How does a small binding domain get a grip on a surface where charged, oily and backbone groups lie side by side? The site in question, on a MerR family transcriptional regulator from Enterobacterales, consisted of helices bearing both charged and aromatic side chains, together with a loop. A binder had to cover the nonpolar parts without stranding the polar ones, which give up their water when an interface closes over them.

The target sequence was: MRPSDLAKLTGVSNRVLRHYESKGLIRSRRLDNGYRDYDPKEAEKVKWVISLIKCGFSTRQIAELEKFSQISDMDDDRFIMCLEQHRNKLQALDTLIELLNERRNALAARIHSYE

The starting binder, a nanobody of 121 residues, was: QVQLVESGGGLVQAGDSLRLSCAASGLTIRGYIMGWFRQAPGREREFVASINSNGDATYGTDSVKGRFAISRDNAKNTMYLQMNSLKPEDTAVYYCAARNAFSYSGAYSYWGQGTQVTVSS

Every structure here was a computer model, and every verdict on binding was a prediction drawn from the modelled interface, with nothing measured. Residues are numbered sequentially along each chain, without an antibody numbering scheme.

At the outset, the binder's CDR3 spanned the site. Its F102 lay against target M74, F79, C82 and H86, and its Y104 against target K45, W48 and S69. Binder N100 hydrogen-bonded to the backbone of target F68 and I71, and binder Y110 to that of S72. From CDR1, Y32 bonded to the backbone of target S72 and M74, while R30, along with S53 of CDR2, rested on target F79. Each mutant was made from, and compared with, the best design up to that point, which I will call the parent.

Predicted affinity for the first mutant, G106→S/S109→D in CDR3, went up. Binder G106 had only grazed target E44, on a helix, whereas serine hydrogen-bonded to it through both backbone and side chain. Position 109 had no stable contact before or after. A hydroxyl suits a carboxylate, so serine was the likelier contributor, although the mutations were never separated. This mutant became the parent.

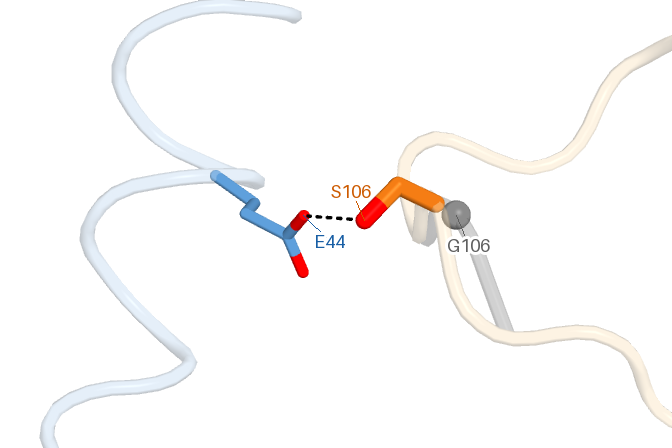
G106→S beside target E44, with the old side chain in gray, the new one in orange and the target's residues in blue. These views use one predicted model apiece and draw its polar contacts as dashes; the text follows the consensus of the predictions, so the two can differ.

Bearing G26→Q/Y110→F, the binder was predicted to bind with about the same strength. In CDR1, glutamine skimmed target D73 just as glycine had. Phenylalanine at 110 exchanged tyrosine's hydrogen bond to the backbone of target S72 for packing against that residue, and binder Y104 picked up contact with target S69. Packing may have offset the missing bond. The parent was kept.

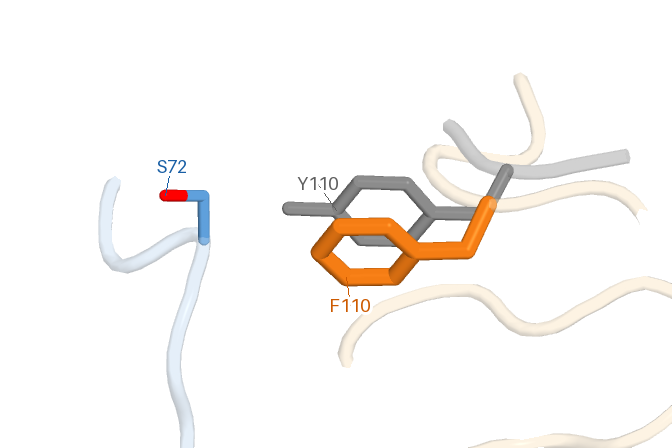
Y110→F beside target S72.

The sequence containing N100→K, in CDR3, was predicted to bind more loosely. Asparagine had bonded to the backbone of target F68 and I71. The longer lysine bonded to the backbone of Q70 and S72 instead, and lay along S72, D73 and M74. Binder A101 and Y110 gained contacts with target F79 and D73, respectively, but binder Y32 lost its bond to S72 and F102 lost its packing on M74. Lysine seemed to disturb its neighbors at a cost the new contacts did not repay, and it was dropped.

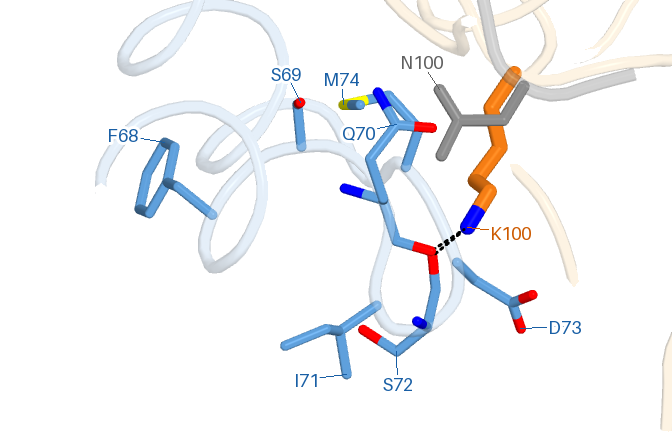
N100→K with target F68 and the stretch from S69 to M74.

Predicted affinity for the CDR1 mutant G26→M/T28→D fell sharply. In the parent, binder G26 had brushed target D73, and T28 had brushed M74 and D76. The mutant could not be placed reliably on the target, so its contacts were unknown. Aspartate near the acidic D76 might have been repelled, or the loop might have needed glycine's flexibility. Neither mutation was retained.

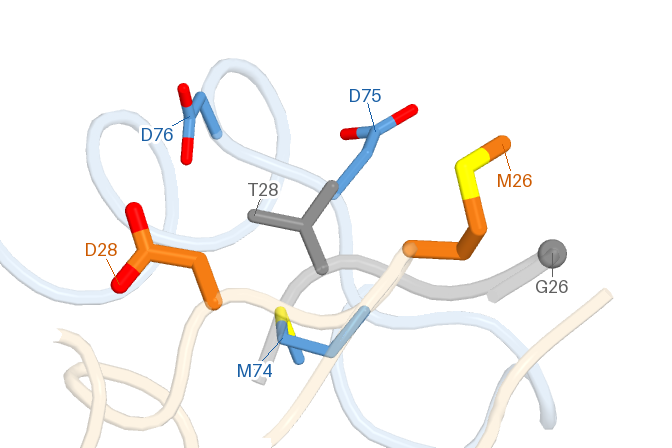
T28→D and G26→M, with target M74, D75 and D76.

With T28→N/N100→M, the binder was expected to bind far less strongly, and no dependable complex emerged. Threonine had made only glancing contact, but methionine could not supply the side-chain hydrogen bonds that an amide offers to the backbone around target F68 and I71. Together with the lysine result, this suggested a preference for a short polar residue at 100, though N28 may have shared the blame. The parent stood.

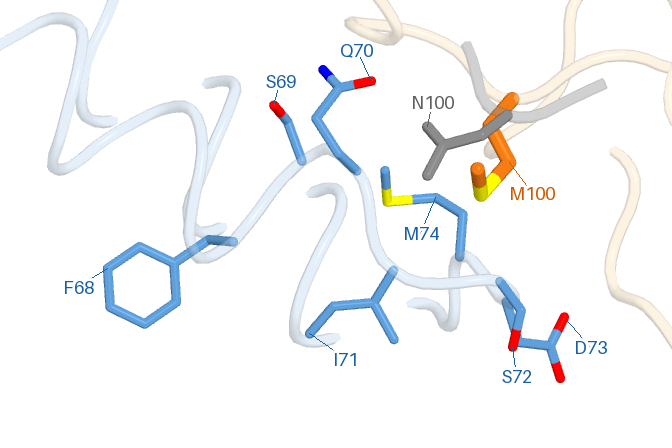
N100→M with target F68 and the stretch from S69 to M74.

The sequence containing Y104→D was predicted to bind much more loosely, and its position on the target was uncertain. This CDR3 tyrosine had packed against target K45 and W48, one helical turn apart. Aspartate might seem a partner for lysine, but a ring can cover both the lysine's hydrocarbon stem and the tryptophan. A small carboxylate presumably could not, and target E44 lay nearby with the same charge. Tyrosine stayed.

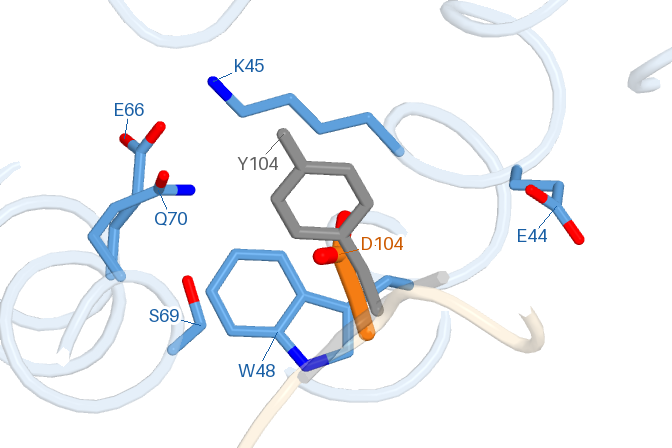
Y104→D laid onto the parent's pose, with target E44, K45, W48, E66, S69 and Q70.

Predicted affinity for the CDR1 mutant R30→L went down. Arginine had packed on target F79; leucine packed on both F79 and D76, and binder Y104 gained contact with target S69. The contacts alone did not explain the decline. Perhaps a positive charge suited this acidic neighborhood better than a purely oily group did. The mutation was set aside.

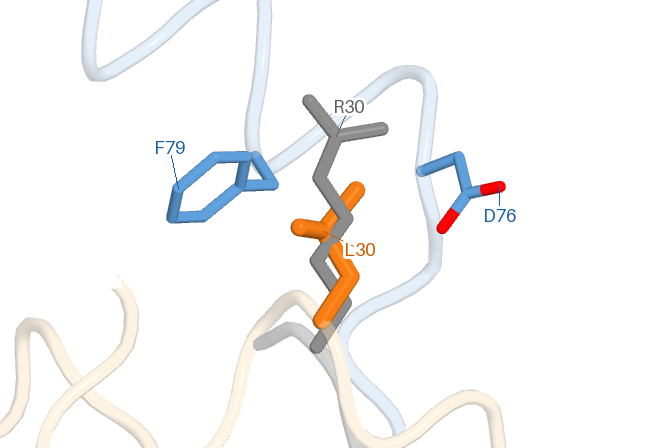
R30→L beside target D76 and F79.

Bearing S53→K/S105→W, the binder was predicted to bind far less strongly, with no trustworthy arrangement on the target. Binder S53 in CDR2 had sat against target F79, and S105 in CDR3 had scarcely reached E44. Both small residues gave way to large ones, so crowding was plausible at either place. Both serines were kept.

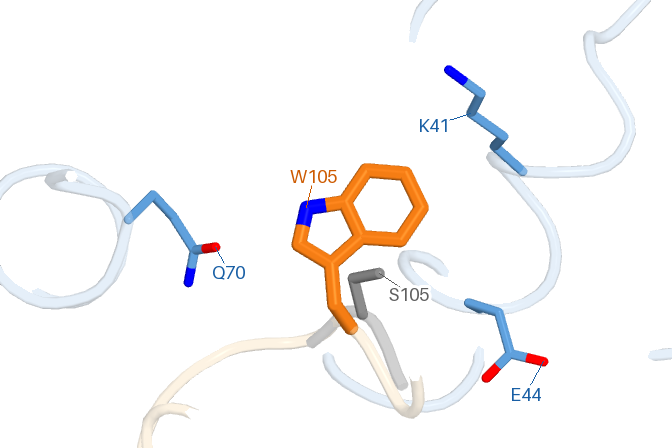
S105→W with target K41, E44 and Q70.

The sequence containing F102→K was computed to bind much more loosely and found no convincing placement. Phenylalanine had nestled among target M74, F79, C82 and H86, where the loop met a helix. Lysine would have brought a charge into this largely nonpolar pocket while removing the flat ring, probably a double penalty. The parent was unchanged.

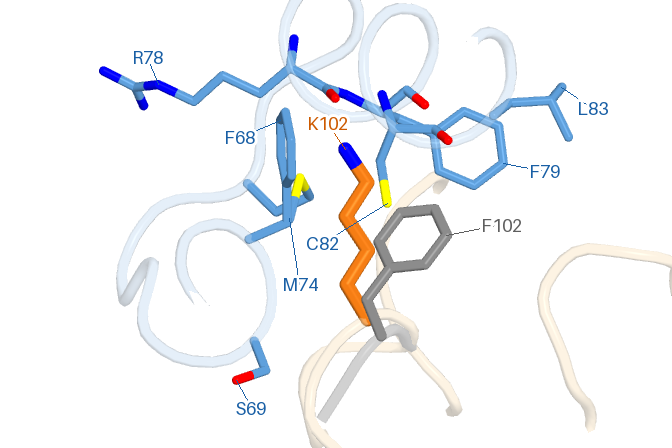
F102→K laid onto the parent's pose, with target residues including M74, F79, C82 and L83.

Predicted affinity for T28→N/F102→V dropped steeply, and the model could not settle on a complex. Valine was nonpolar but probably too short to span the pocket from target M74 to H86 as phenylalanine had. Asparagine again replaced the lightly engaged T28, so the loss could not be assigned to valine alone. Neither mutation went forward.

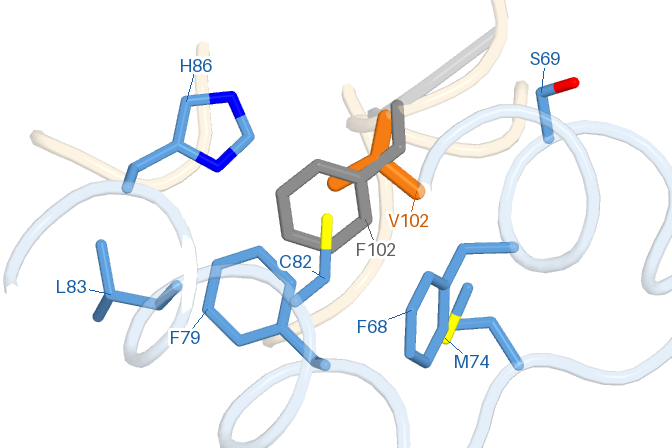
F102→V with target residues including M74, F79, C82 and H86.

With R30→Y/G31→D in CDR1, the binder was expected to bind far less strongly, and its docking was unreliable. Binder R30 had rested on target F79, while G31 had just skirted M74 and F79. The pair removed a positive charge and added a negative one near the target's run of aspartates, from D75 to D77, which made repulsion a reasonable guess. The parent remained.

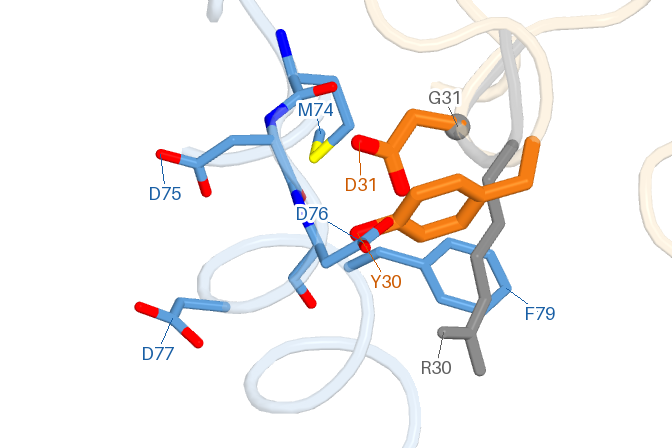
R30→Y/G31→D laid onto the parent's pose, with target M74, D75, D76, D77 and F79.

The sequence containing F102→L was predicted to bind much more loosely, again without a credible complex. This single mutation was instructive because leucine is both sizeable and hydrophobic. Taken with lysine and valine, it implied that the pocket by target M74, F79, C82 and H86 needed the reach or flat shape of an aromatic ring, beyond mere oiliness. Phenylalanine was retained.

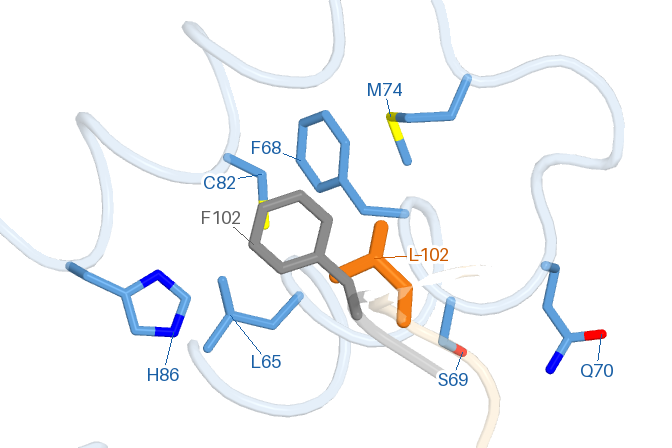
F102→L laid onto the parent's pose, with target residues including F68, M74, C82 and H86.

Predicted affinity for the CDR3 mutant A107→D/Y110→H rose. Alanine had made no lasting contact, whereas aspartate formed a salt bridge with target K41 on a helix. Histidine preserved the hydrogen bond to the backbone of target S72 and also packed against that residue, and binder T28 gained a bond to target D76. The charge pairing and the compact polar ring could each have helped. Both were carried into the new parent.

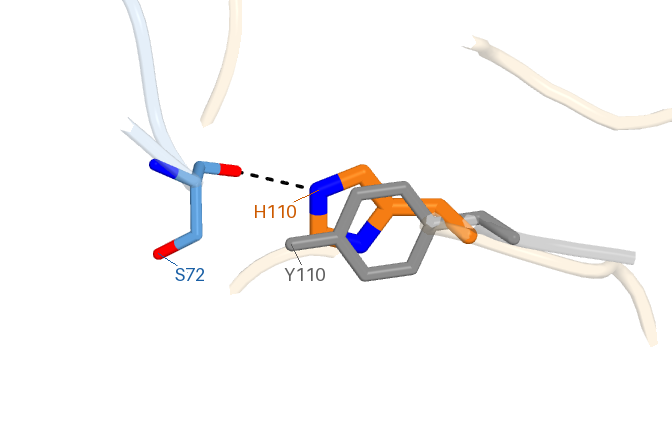
Y110→H beside target S72.

Bearing G31→N in CDR1, the binder was predicted to bind more strongly. Where glycine had hardly met the target, asparagine packed on M74 and F79 and hydrogen-bonded to D76 and the M74 backbone. Binder N100 gained packing on target M74, while F102 reached L83 and bonded through its backbone to Q70. In exchange, binder T28 lost its bond to D76, R30 left F79, and Y32 lost its bond to S72. A neutral amide apparently filled the gap and could donate hydrogen bonds where the aspartate tried earlier could not. This mutant became the parent.

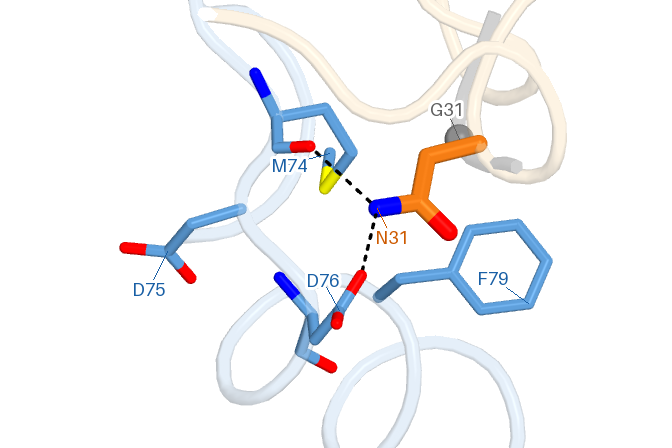
G31→N with target M74, D75, D76 and F79.

The sequence containing N31→Y/Y104→L was predicted to bind much more loosely and could not be positioned with confidence. Tyrosine at 31 may have been too bulky to reproduce the amide's bonds to target M74 and D76. Leucine at 104 removed the ring that had packed on target K45, W48 and Q70. Either could account for the loss, and neither was kept.

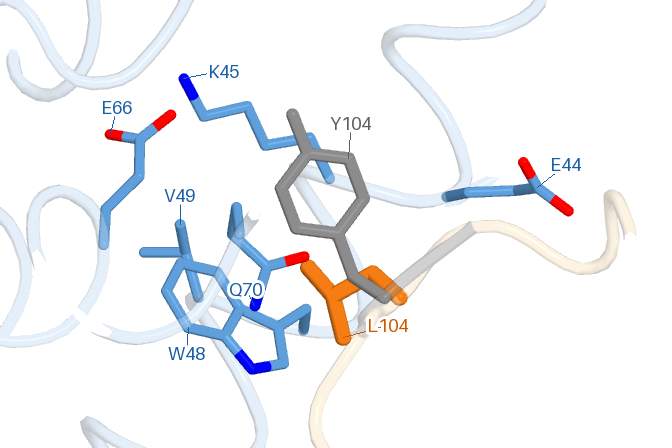
Y104→L laid onto the parent's pose, with target residues including K45, W48, E66 and Q70.

Predicted affinity for N31→G/Y104→F fell a long way. Glycine surrendered the bonds and packing around target M74, D76 and F79, although binder T28, R30 and Y32 regained contacts with D76, F79 and S72, respectively. Phenylalanine kept tyrosine's packing on K45, W48 and Q70 and its backbone bond to Q70. Losing N31 was the visible cost, but the size of the drop left open a role for the tyrosine hydroxyl that the contacts did not reveal. The parent was retained.

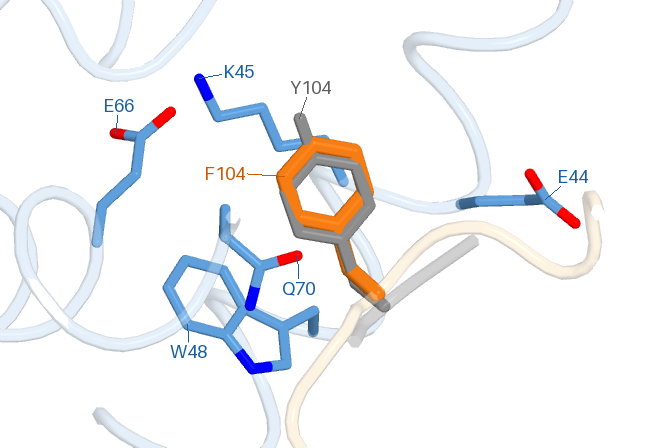
Y104→F with target E44, K45, W48, E66 and Q70.

The best design overall therefore carried G31→N/G106→S/A107→D/S109→D/Y110→H. It was predicted to bind far better than the starting nanobody, with moderate confidence in the modelled interface.

Its sequence was: QVQLVESGGGLVQAGDSLRLSCAASGLTIRNYIMGWFRQAPGREREFVASINSNGDATYGTDSVKGRFAISRDNAKNTMYLQMNSLKPEDTAVYYCAARNAFSYSSDYDHWGQGTQVTVSS

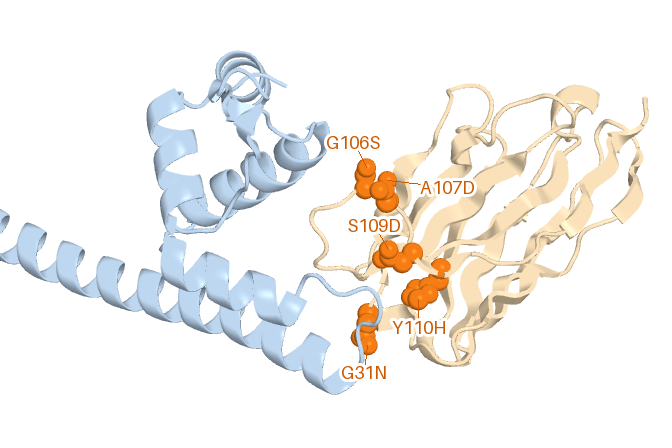
The whole final complex, with the target in pale blue, the binder in pale orange and the side chains that differ from the start as orange spheres.

So what did this target want from a binder? The predictions favored aromatic anchors in CDR3: phenylalanine at 102, in the pocket of target M74, F79, C82, L83 and H86, and tyrosine at 104, against K45, W48 and Q70. Around them they favored compact hydrogen-bonding side chains, namely N31 facing target M74 and D76, and N100 along the backbone of S69 and I71. Binder Y32 and H110 also held the target loop through its backbone. Toward the charged helix, binder S106 suited target E44 and D107 suited K41, although each arrived with a second mutation.

The predictions disfavored nonaromatic replacements for either anchor, longer side chains at 100, and leucine in place of R30. On the weaker evidence of paired mutations, they also argued against acidic residues at 28 or 31, near the target's aspartates, and against bulk at 53 or 105.